Our target is the DUF5675 domain-containing protein from Desulfovibrionaceae: MNKIELVRVEQTGDATIGVFLINGNAVCWSLEEPWRDNQPDISCIPEGRYPLELEYSPSRGRRLWTIKEVPGRSYVRIHAGNTVDDTEGCPLTGTFPGRLKGQRAVLGSRKAFAVFMDAMPESGAAEVFVYNVAGYEF

We start from this antibody Fv, its heavy chain (HC) and light chain (LC) each numbered sequentially: VH: QVQLVQSGAEVKKPGASVKVSCKASGYNFTMYAIHWVRQAPGQGLEWMGYIDPYHGDAKYNEKFKGKATMTSDTSASTAYMELSSLRSDDTAVYYCARAYSDASGLGYWGQGTTVTVSS VL: DIVMTQSPSTLSASVGDRVTITCKASQSISKKLAWYQQKPGKAPKLLISDASSLESGVPSRFSGSGSGTEFTLTISSLQPDDFATYFCQQGKGSTWTFGQGTKLEIK

Predicted complex (target, then binder):
């Protein structure tokens, strides 16, 4: 079982910033929507443990790691993007956090996405544990 | 270093079939779909569909259902498209293509395979 | 099916001109639009993805804009290498569609 963690370390009014760990090693930064009661397209997903599956994304033309069994949510995929405007509730990858046009962002997103994909296993079961750092509740 | 290399030109008679190959290199073949795009002489581009080599599943443009069959061989890193019951209006250049990273769009293209159906 | 309509079909211009090509979608495709350049006898070349993201190695005189149903490709100062046919393509969902193309010709 490959163990992935999405550790949320900051939530502002416009984004949630975290870190991806793969089998205990920090790999890259993450960005999600703020918490908005798990509403599709505008909220990050609830804390929890979820299966990860590598599924084809027709709009992206490739297979992407997809967070499965999220209550009320479908197609929650880990992909590249810089701000919440680049996602509909999916976690984005980044090389470092920052701001773009005053908006909270992750930068170097395509590079971080490549690093994330290279660090993920080519096969085998995977699970992501999504949680807030130090027991914070958002 | 991503490359898509297609099989050579084909000349066929009406009623025959043709199988075009697209050999991929420089990446993990099962991670991306291979799309097929046709261009008839003097015409624009038409999206035909894709093959997902991980599951072996294909998705077709409705226009080409029953005409085209898309398959793959993961051990050879090769996608195939077969056209059946060829007619003169199947004369075209056929491209295979792959998405660029995770952007919406086809960043890598084969050189094209000309299929000519005459007589 | 999402229909993509380009205009104009043919555009004549001179080196140094600013040119604009428009692509309209029959329904919203958000920013899921790509622009390609094609020269005779060659495969298409991806210029812009996601409506406005310039691909690596594409000159900065090329730009894209739009969201929803209307999109533009702009070449700010036309160069001799830019005379080609240009296509837009929607990539929303599992079924993709190209526009019919715009041929950019030297005056």
């Amino acid at each position: 079982m490959n163990k992935i963690e999405l550790v949320r370390v900051e939530q502002t009014g416009d984004a949630t910033i975290g870190v991806f760990l793969i089998n205990g090693n920090a790999v890259c930064w993450s960005l999600e929507e703020p918490w908005r009661d798990n509403q599709p397209d505008i909220s990050c997903i609830p804390e929890g443990r979820y299966p990860l599956e590598l599924e084809y994304s027709p709009s992206r033309g490739r297979r992407l790691w997809t967070i499965k069994e999220v209550p009320g949510r479908s197609y929650v995929r880990i992909h590249a993007g810089n701000t919440v405007d680049d996602t509909e509730g999916c976690p984005l990858t980044g090389t470092f956090p920052g701001r773009l046009k005053g908006q909270r962002a992750v930068l170097g997103s395509r590079k971080a996405f490549a690093v994330f994909m290279d660090a993920m296993p080519e096969s085998g079961a995977a699970e992501v544990f999504v949680y807030n750092v130090a027991g914070y509740e958002f | 270093q991503v490359q898509l290399v297609q099989s050579g030109a084909e000349v066929k008679k009406p009623g025959a079939s043709v199988k075009v190959s697209c050999k991929a290199s420089g990446y993990n073949f099962t991670m991306y779909a291979i799309h097929w795009v046709r261009q008839a002489p003097g015409q624009g581009l038409e999206w035909m569909g894709y093959i997902d080599p991980y599951h072996g599943d294909a998705k077709y443009n409705e226009k080409f259902k029953g005409k085209a069959t898309m398959t793959s061989d993961t051990s050879a890193s090769t996608a195939y498209m077969e056209l059946s019951s060829l007619r003169s209006d199947d004369t075209a250049v056929y491209y295979c293509a792959r998405a660029y990273s995770d952007a919406s769009g086809l960043g890598y293209w084969g050189q094209g395979t000309t299929v000519t159906v005459s007589s | 099916d999402i229909v993509m309509t380009q205009s104009p079909s043919t555009l004549s211009a001179s080196v140094g001109d600013r040119v604009t090509i428009t692509c309209k979608a029959s329904q919203s495709i958000s920013k899921k639009l790509a622009w390609y350049q094609q020269k005779p006898g060659k495969a298409p070349k991806l210029l812009i993805s996601d409506a406005s993201s310039l691909e690596s190695g594409v000159p900065s005189r090329f730009s894209g804009s739009g969201s929803g149903t209307e999109f533009t490709l702009t070449i700010s100062s036309l160069q001799p290498d830019d005379f080609a046919t240009y296509f837009c393509q929607q990539g929303k969902g599992s079924t993709w569609t190209f526009g019919q193309g715009t041929k950019l010709e030297i005056k």

None of these binders has been made or tested; every structure and outcome is a prediction.

Our first step changes HC Thr30 to Gln and LC Trp96 to Ser, and the variant is predicted to perform worse than the starting design, our incumbent. HC Thr30 only grazes target Arg63, whereas LC Trp96 hydrogen-bonds to the backbone of target Pro58. Losing that bond is the likelier cause, but the variant cannot be placed reliably, and we cannot separate the substitutions.

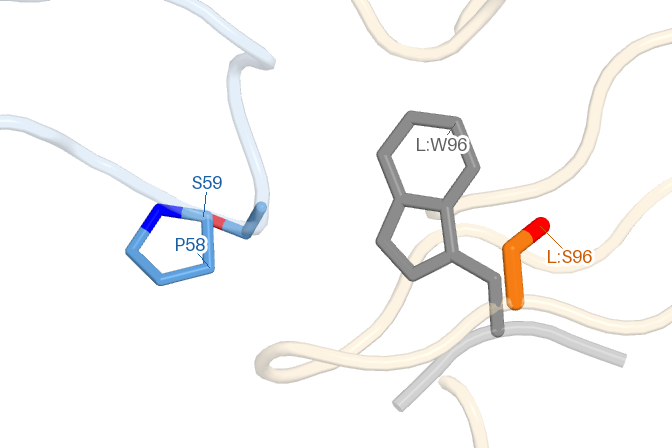
LC Trp96 to Ser, with the old side chain gray, the new one orange, and target Pro58 and Ser59 blue. In every panel, a dashed line is a polar contact in that particular model; the text counts only contacts that most of the models share.

Next comes HC Met31 to Trp, and the modelled bond with the target is weaker than the incumbent's. The methionine rests against target Leu54 and Arg63, and its backbone hydrogen-bonds to that of Arg63. The new contacts are uncertain, but a rigid indole may not fit where a flexible chain does.

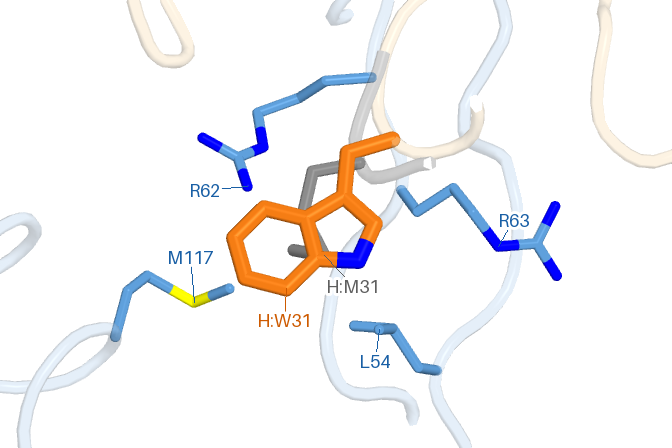
HC Met31 to Trp, among target Leu54, Arg62, Arg63 and Met117.

With HC Tyr54 to Arg, the prediction places the variant below the incumbent. The tyrosine lies against target Arg63, and aromatic rings make good partners for arginine. No dependable structure emerges, though we can suspect that the substitution trades this pairing for repulsion between positive charges.

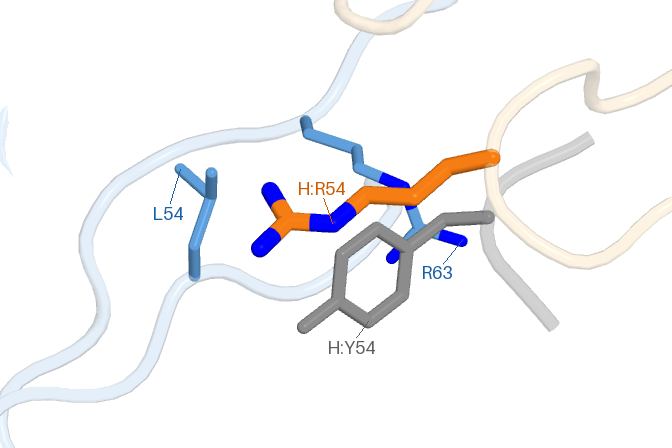
HC Tyr54 to Arg, near target Leu54 and Arg63.

Next door, we change HC His55 to Lys, and the predicted grip tightens. Both residues merely brush target Arg63, so their own contacts don't explain it. Nearby, however, HC Asp52 gains a salt bridge with that arginine, suggesting an indirect benefit. We carry HC Lys55 forward in a new incumbent.

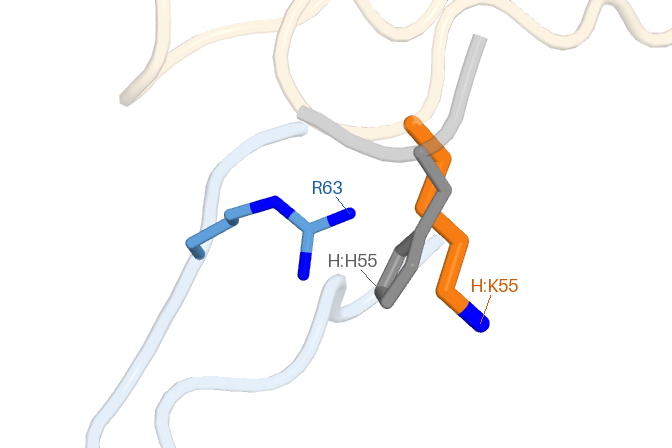
HC His55 to Lys, beside target Arg63.

Now take LC Gly91 to Asp, which is expected to perform far worse than the incumbent. The glycine just reaches target Ser59, and the variant has no trustworthy placement. Glycine has no side chain, so perhaps there is no room for one here, or the loop needs its backbone freedom.

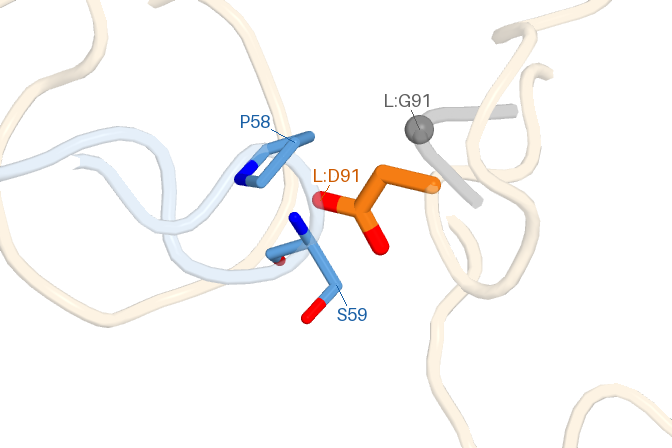
LC Gly91 to Asp, near target Pro58 and Ser59.

The next step pairs HC Ala99 to Gly with LC Gly91 to Tyr, and computed binding is far weaker than the incumbent's. The alanine nestles against target Gly61, while LC Gly91 skims target Ser59. Removing a methyl group could leave a gap, and adding a ring could cause crowding. The variant's geometry is unresolved, and either substitution, or both, could be responsible.

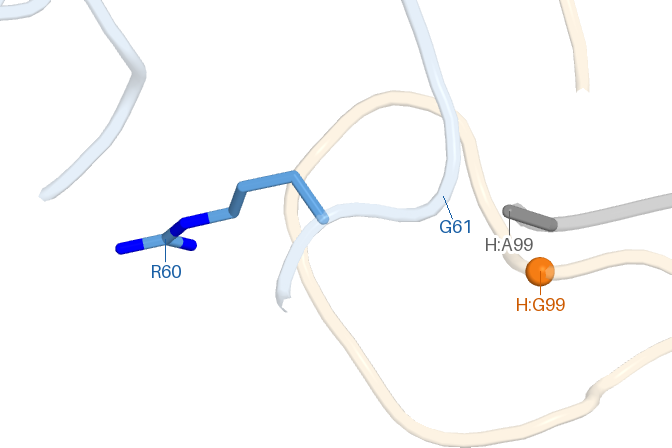
HC Ala99 to Gly, beside target Arg60 and Gly61.

Changing HC Tyr32 to Trp puts the design far below the incumbent in the predictions. The tyrosine both leans on target Arg62 and hydrogen-bonds to it. We cannot say where tryptophan would settle, but it is larger and lacks the hydroxyl, so being aromatic is apparently not enough.

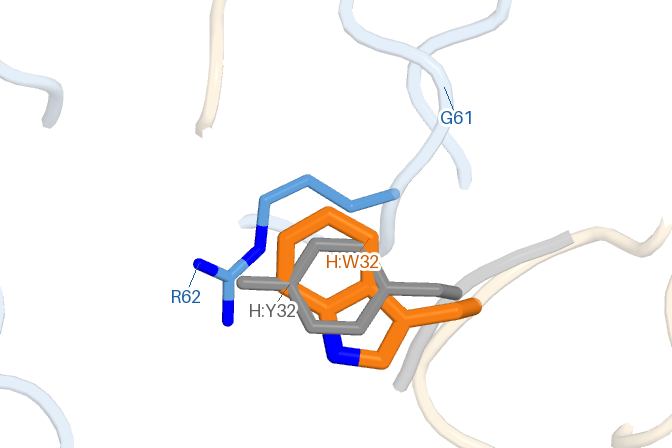
HC Tyr32 to Trp, with target Gly61 and Arg62.

One position along, with HC Ala33 to His, the modelled grip loosens sharply. The alanine touches target Tyr56 and shares a backbone-to-backbone hydrogen bond with target Gly61. With the main chains so close, a histidine ring plausibly forces them apart, although we have no reliable structure to show it.

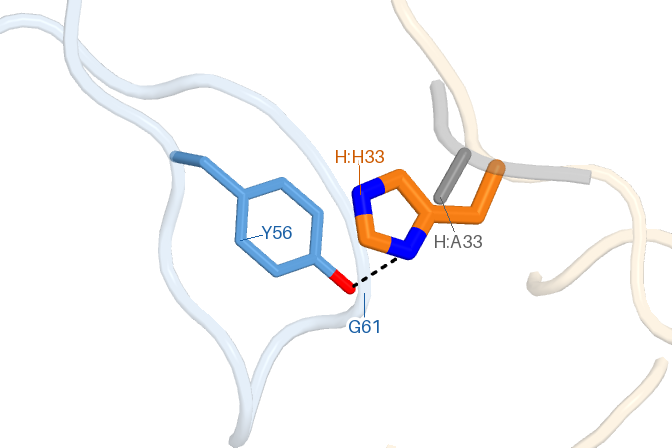
HC Ala33 to His, near target Tyr56 and Gly61.

In the third heavy-chain loop, we change HC Tyr100 to Pro and HC Ala103 to Ser, and the variant is predicted to outperform the incumbent. The tyrosine lies against target Arg110, whereas proline makes no lasting contact. Serine, like the alanine, only grazes target Arg60 and Arg110.

Between them, HC Ser101 gains a backbone hydrogen bond to target Arg62, while HC Asp102 loses one to target Arg60, along with its contact with target Ala80. Proline restricts the backbone and may help reshape the loop, but neither substitution can take sole credit. Both join the incumbent.

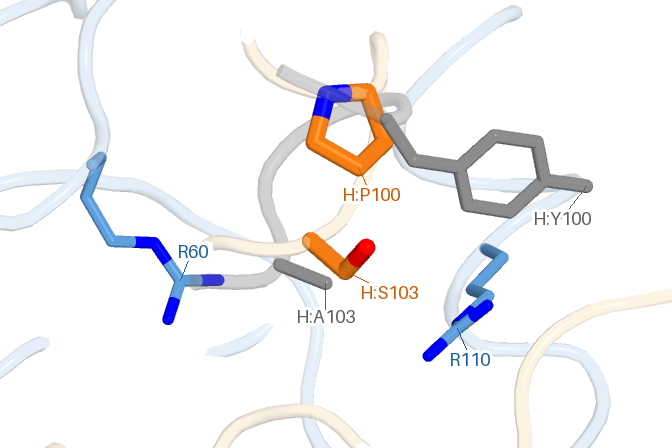
HC Tyr100 to Pro and HC Ala103 to Ser, with target Arg60 and Arg110.

With LC Ser53 to Arg, the computed bond is about as strong as the incumbent's. Serine hydrogen-bonds to target Arg110. Arginine presses against that residue instead, but brings positive charge close to both it and target Arg60. The gains and costs may cancel, and we keep the serine.

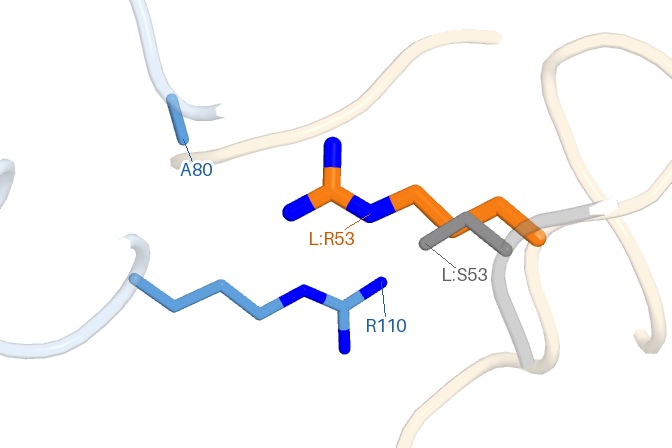
LC Ser53 to Arg, with target Ala80 and Arg110.

We then combine LC Gly91 to Arg with LC Ser94 to Lys, and the prediction falls far below the incumbent. The serine sits against target Pro58 and the glycine lightly touches target Ser59; their replacements cannot be located with confidence. Two long, positive side chains may be unwelcome near target Arg60. Still, designs with acidic, aromatic and basic residues at LC position 91 all fare much worse, which points to size or backbone shape, though only aspartate is tried alone.

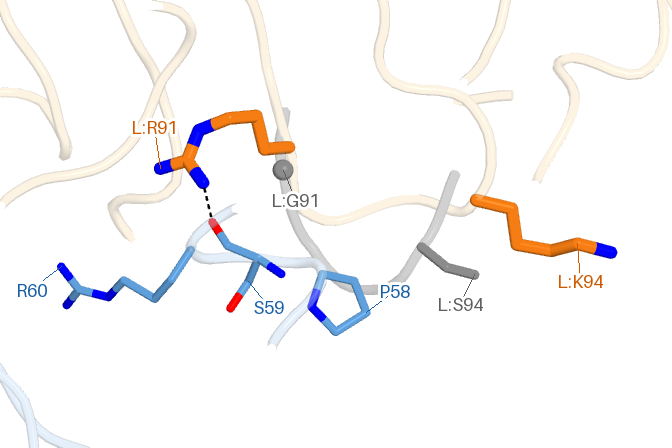
LC Gly91 to Arg and LC Ser94 to Lys, near target Pro58, Ser59 and Arg60.

When we change HC Ser103 to Gln, the predicted grip loosens. Serine hardly meets target Arg60 and Arg110, whereas the longer glutamine settles against Arg110. Meanwhile, LC Glu55 loses its salt bridge to that same arginine. The new contact seems to displace a more valuable one, so serine stays.

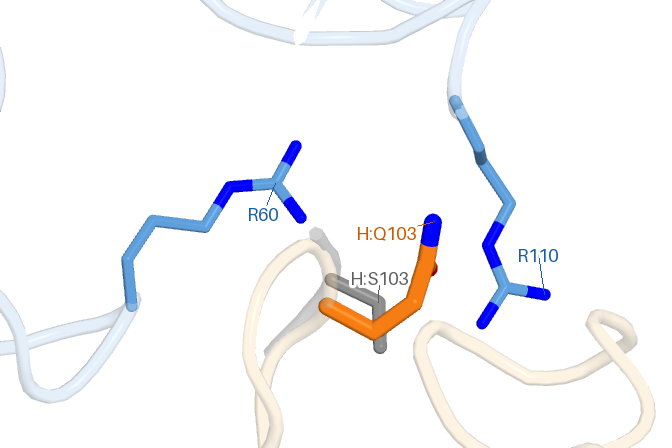
HC Ser103 to Gln, beside target Arg60 and Arg110.

Now consider HC Ala33 to Gly, which is expected to perform far better than the incumbent. Glycine keeps the backbone hydrogen bond with target Gly61 but gives up the contact with target Tyr56. HC Asp52 now meets that ring, while LC Lys32 loses its contact with target Ser59. Recall the histidine at this position: both results suggest that space is tight, and that less bulk lets a neighbour close in. HC Gly33 enters the incumbent.

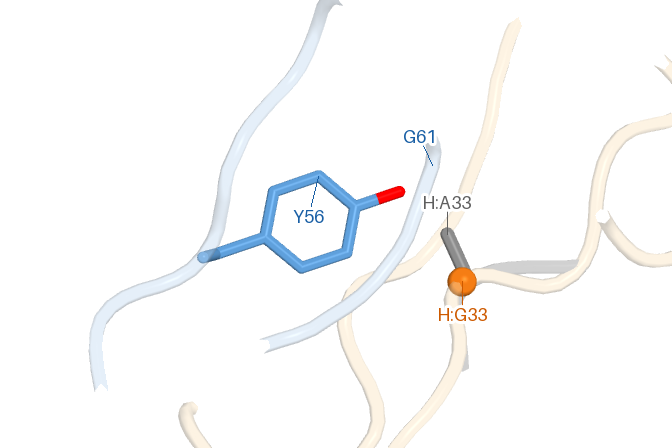
HC Ala33 to Gly, near target Tyr56 and Gly61.

With HC Tyr50 to Leu, modelled binding is far weaker than the incumbent's. Leucine still touches target Tyr56, as the tyrosine does. Yet LC Ser94 loses its contact with target Pro58, and LC Trp96 loses its hydrogen bond to that residue's backbone. The flat ring may help hold the light chain against the target, and we keep it.

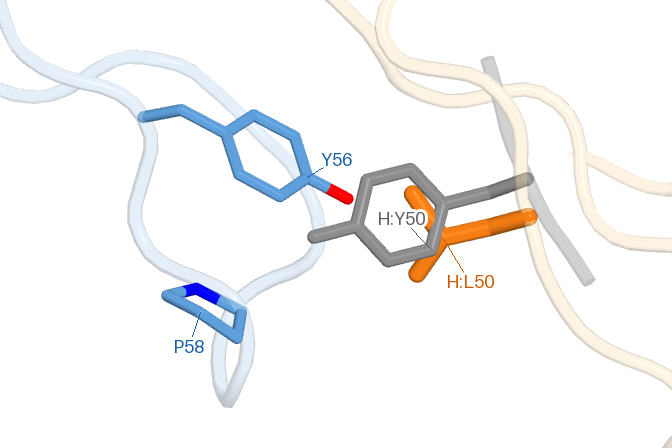
HC Tyr50 to Leu, with target Tyr56 and Pro58.

The best design therefore carries HC Ala33 to Gly, HC His55 to Lys, HC Tyr100 to Pro and HC Ala103 to Ser. Its interface is confidently modelled, and it is predicted to bind far better than the start. Here is its sequence: VH: QVQLVQSGAEVKKPGASVKVSCKASGYNFTMYGIHWVRQAPGQGLEWMGYIDPYKGDAKYNEKFKGKATMTSDTSASTAYMELSSLRSDDTAVYYCARAPSDSSGLGYWGQGTTVTVSS VL: DIVMTQSPSTLSASVGDRVTITCKASQSISKKLAWYQQKPGKAPKLLISDASSLESGVPSRFSGSGSGTEFTLTISSLQPDDFATYFCQQGKGSTWTFGQGTKLEIK

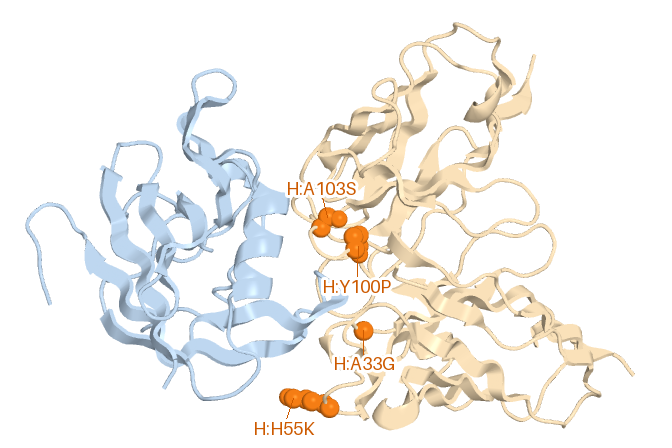
The whole final complex, with the target pale blue, the binder pale orange, and side chains that differ from the start as orange spheres.

So what does this target want? The predictions favor a close fit along its stretch from Leu54 to Arg63. That means flexible HC Met31 against target Leu54 and Arg63, and tyrosines at HC positions 32, 50 and 54 against target Arg62, Tyr56 and Arg63, respectively. LC Ser94 and LC Trp96 hold target Pro58. Where the chains approach closely, the favored residues are small: HC Gly33, HC Ala99 and LC Gly91.

The favored design also meets the target's arginines with acids: HC Asp52 for Arg63, LC Asp50 for Arg60, and HC Asp102 and LC Glu55 for Arg110. HC Lys55 and the pairing of HC Pro100 with HC Ser103 appear to help through their neighbours. The predictions argue against adding bulk at the tight positions, replacing those three tyrosines, or gaining a contact at the price of a salt bridge, and they show no benefit from setting a new arginine against the target's own.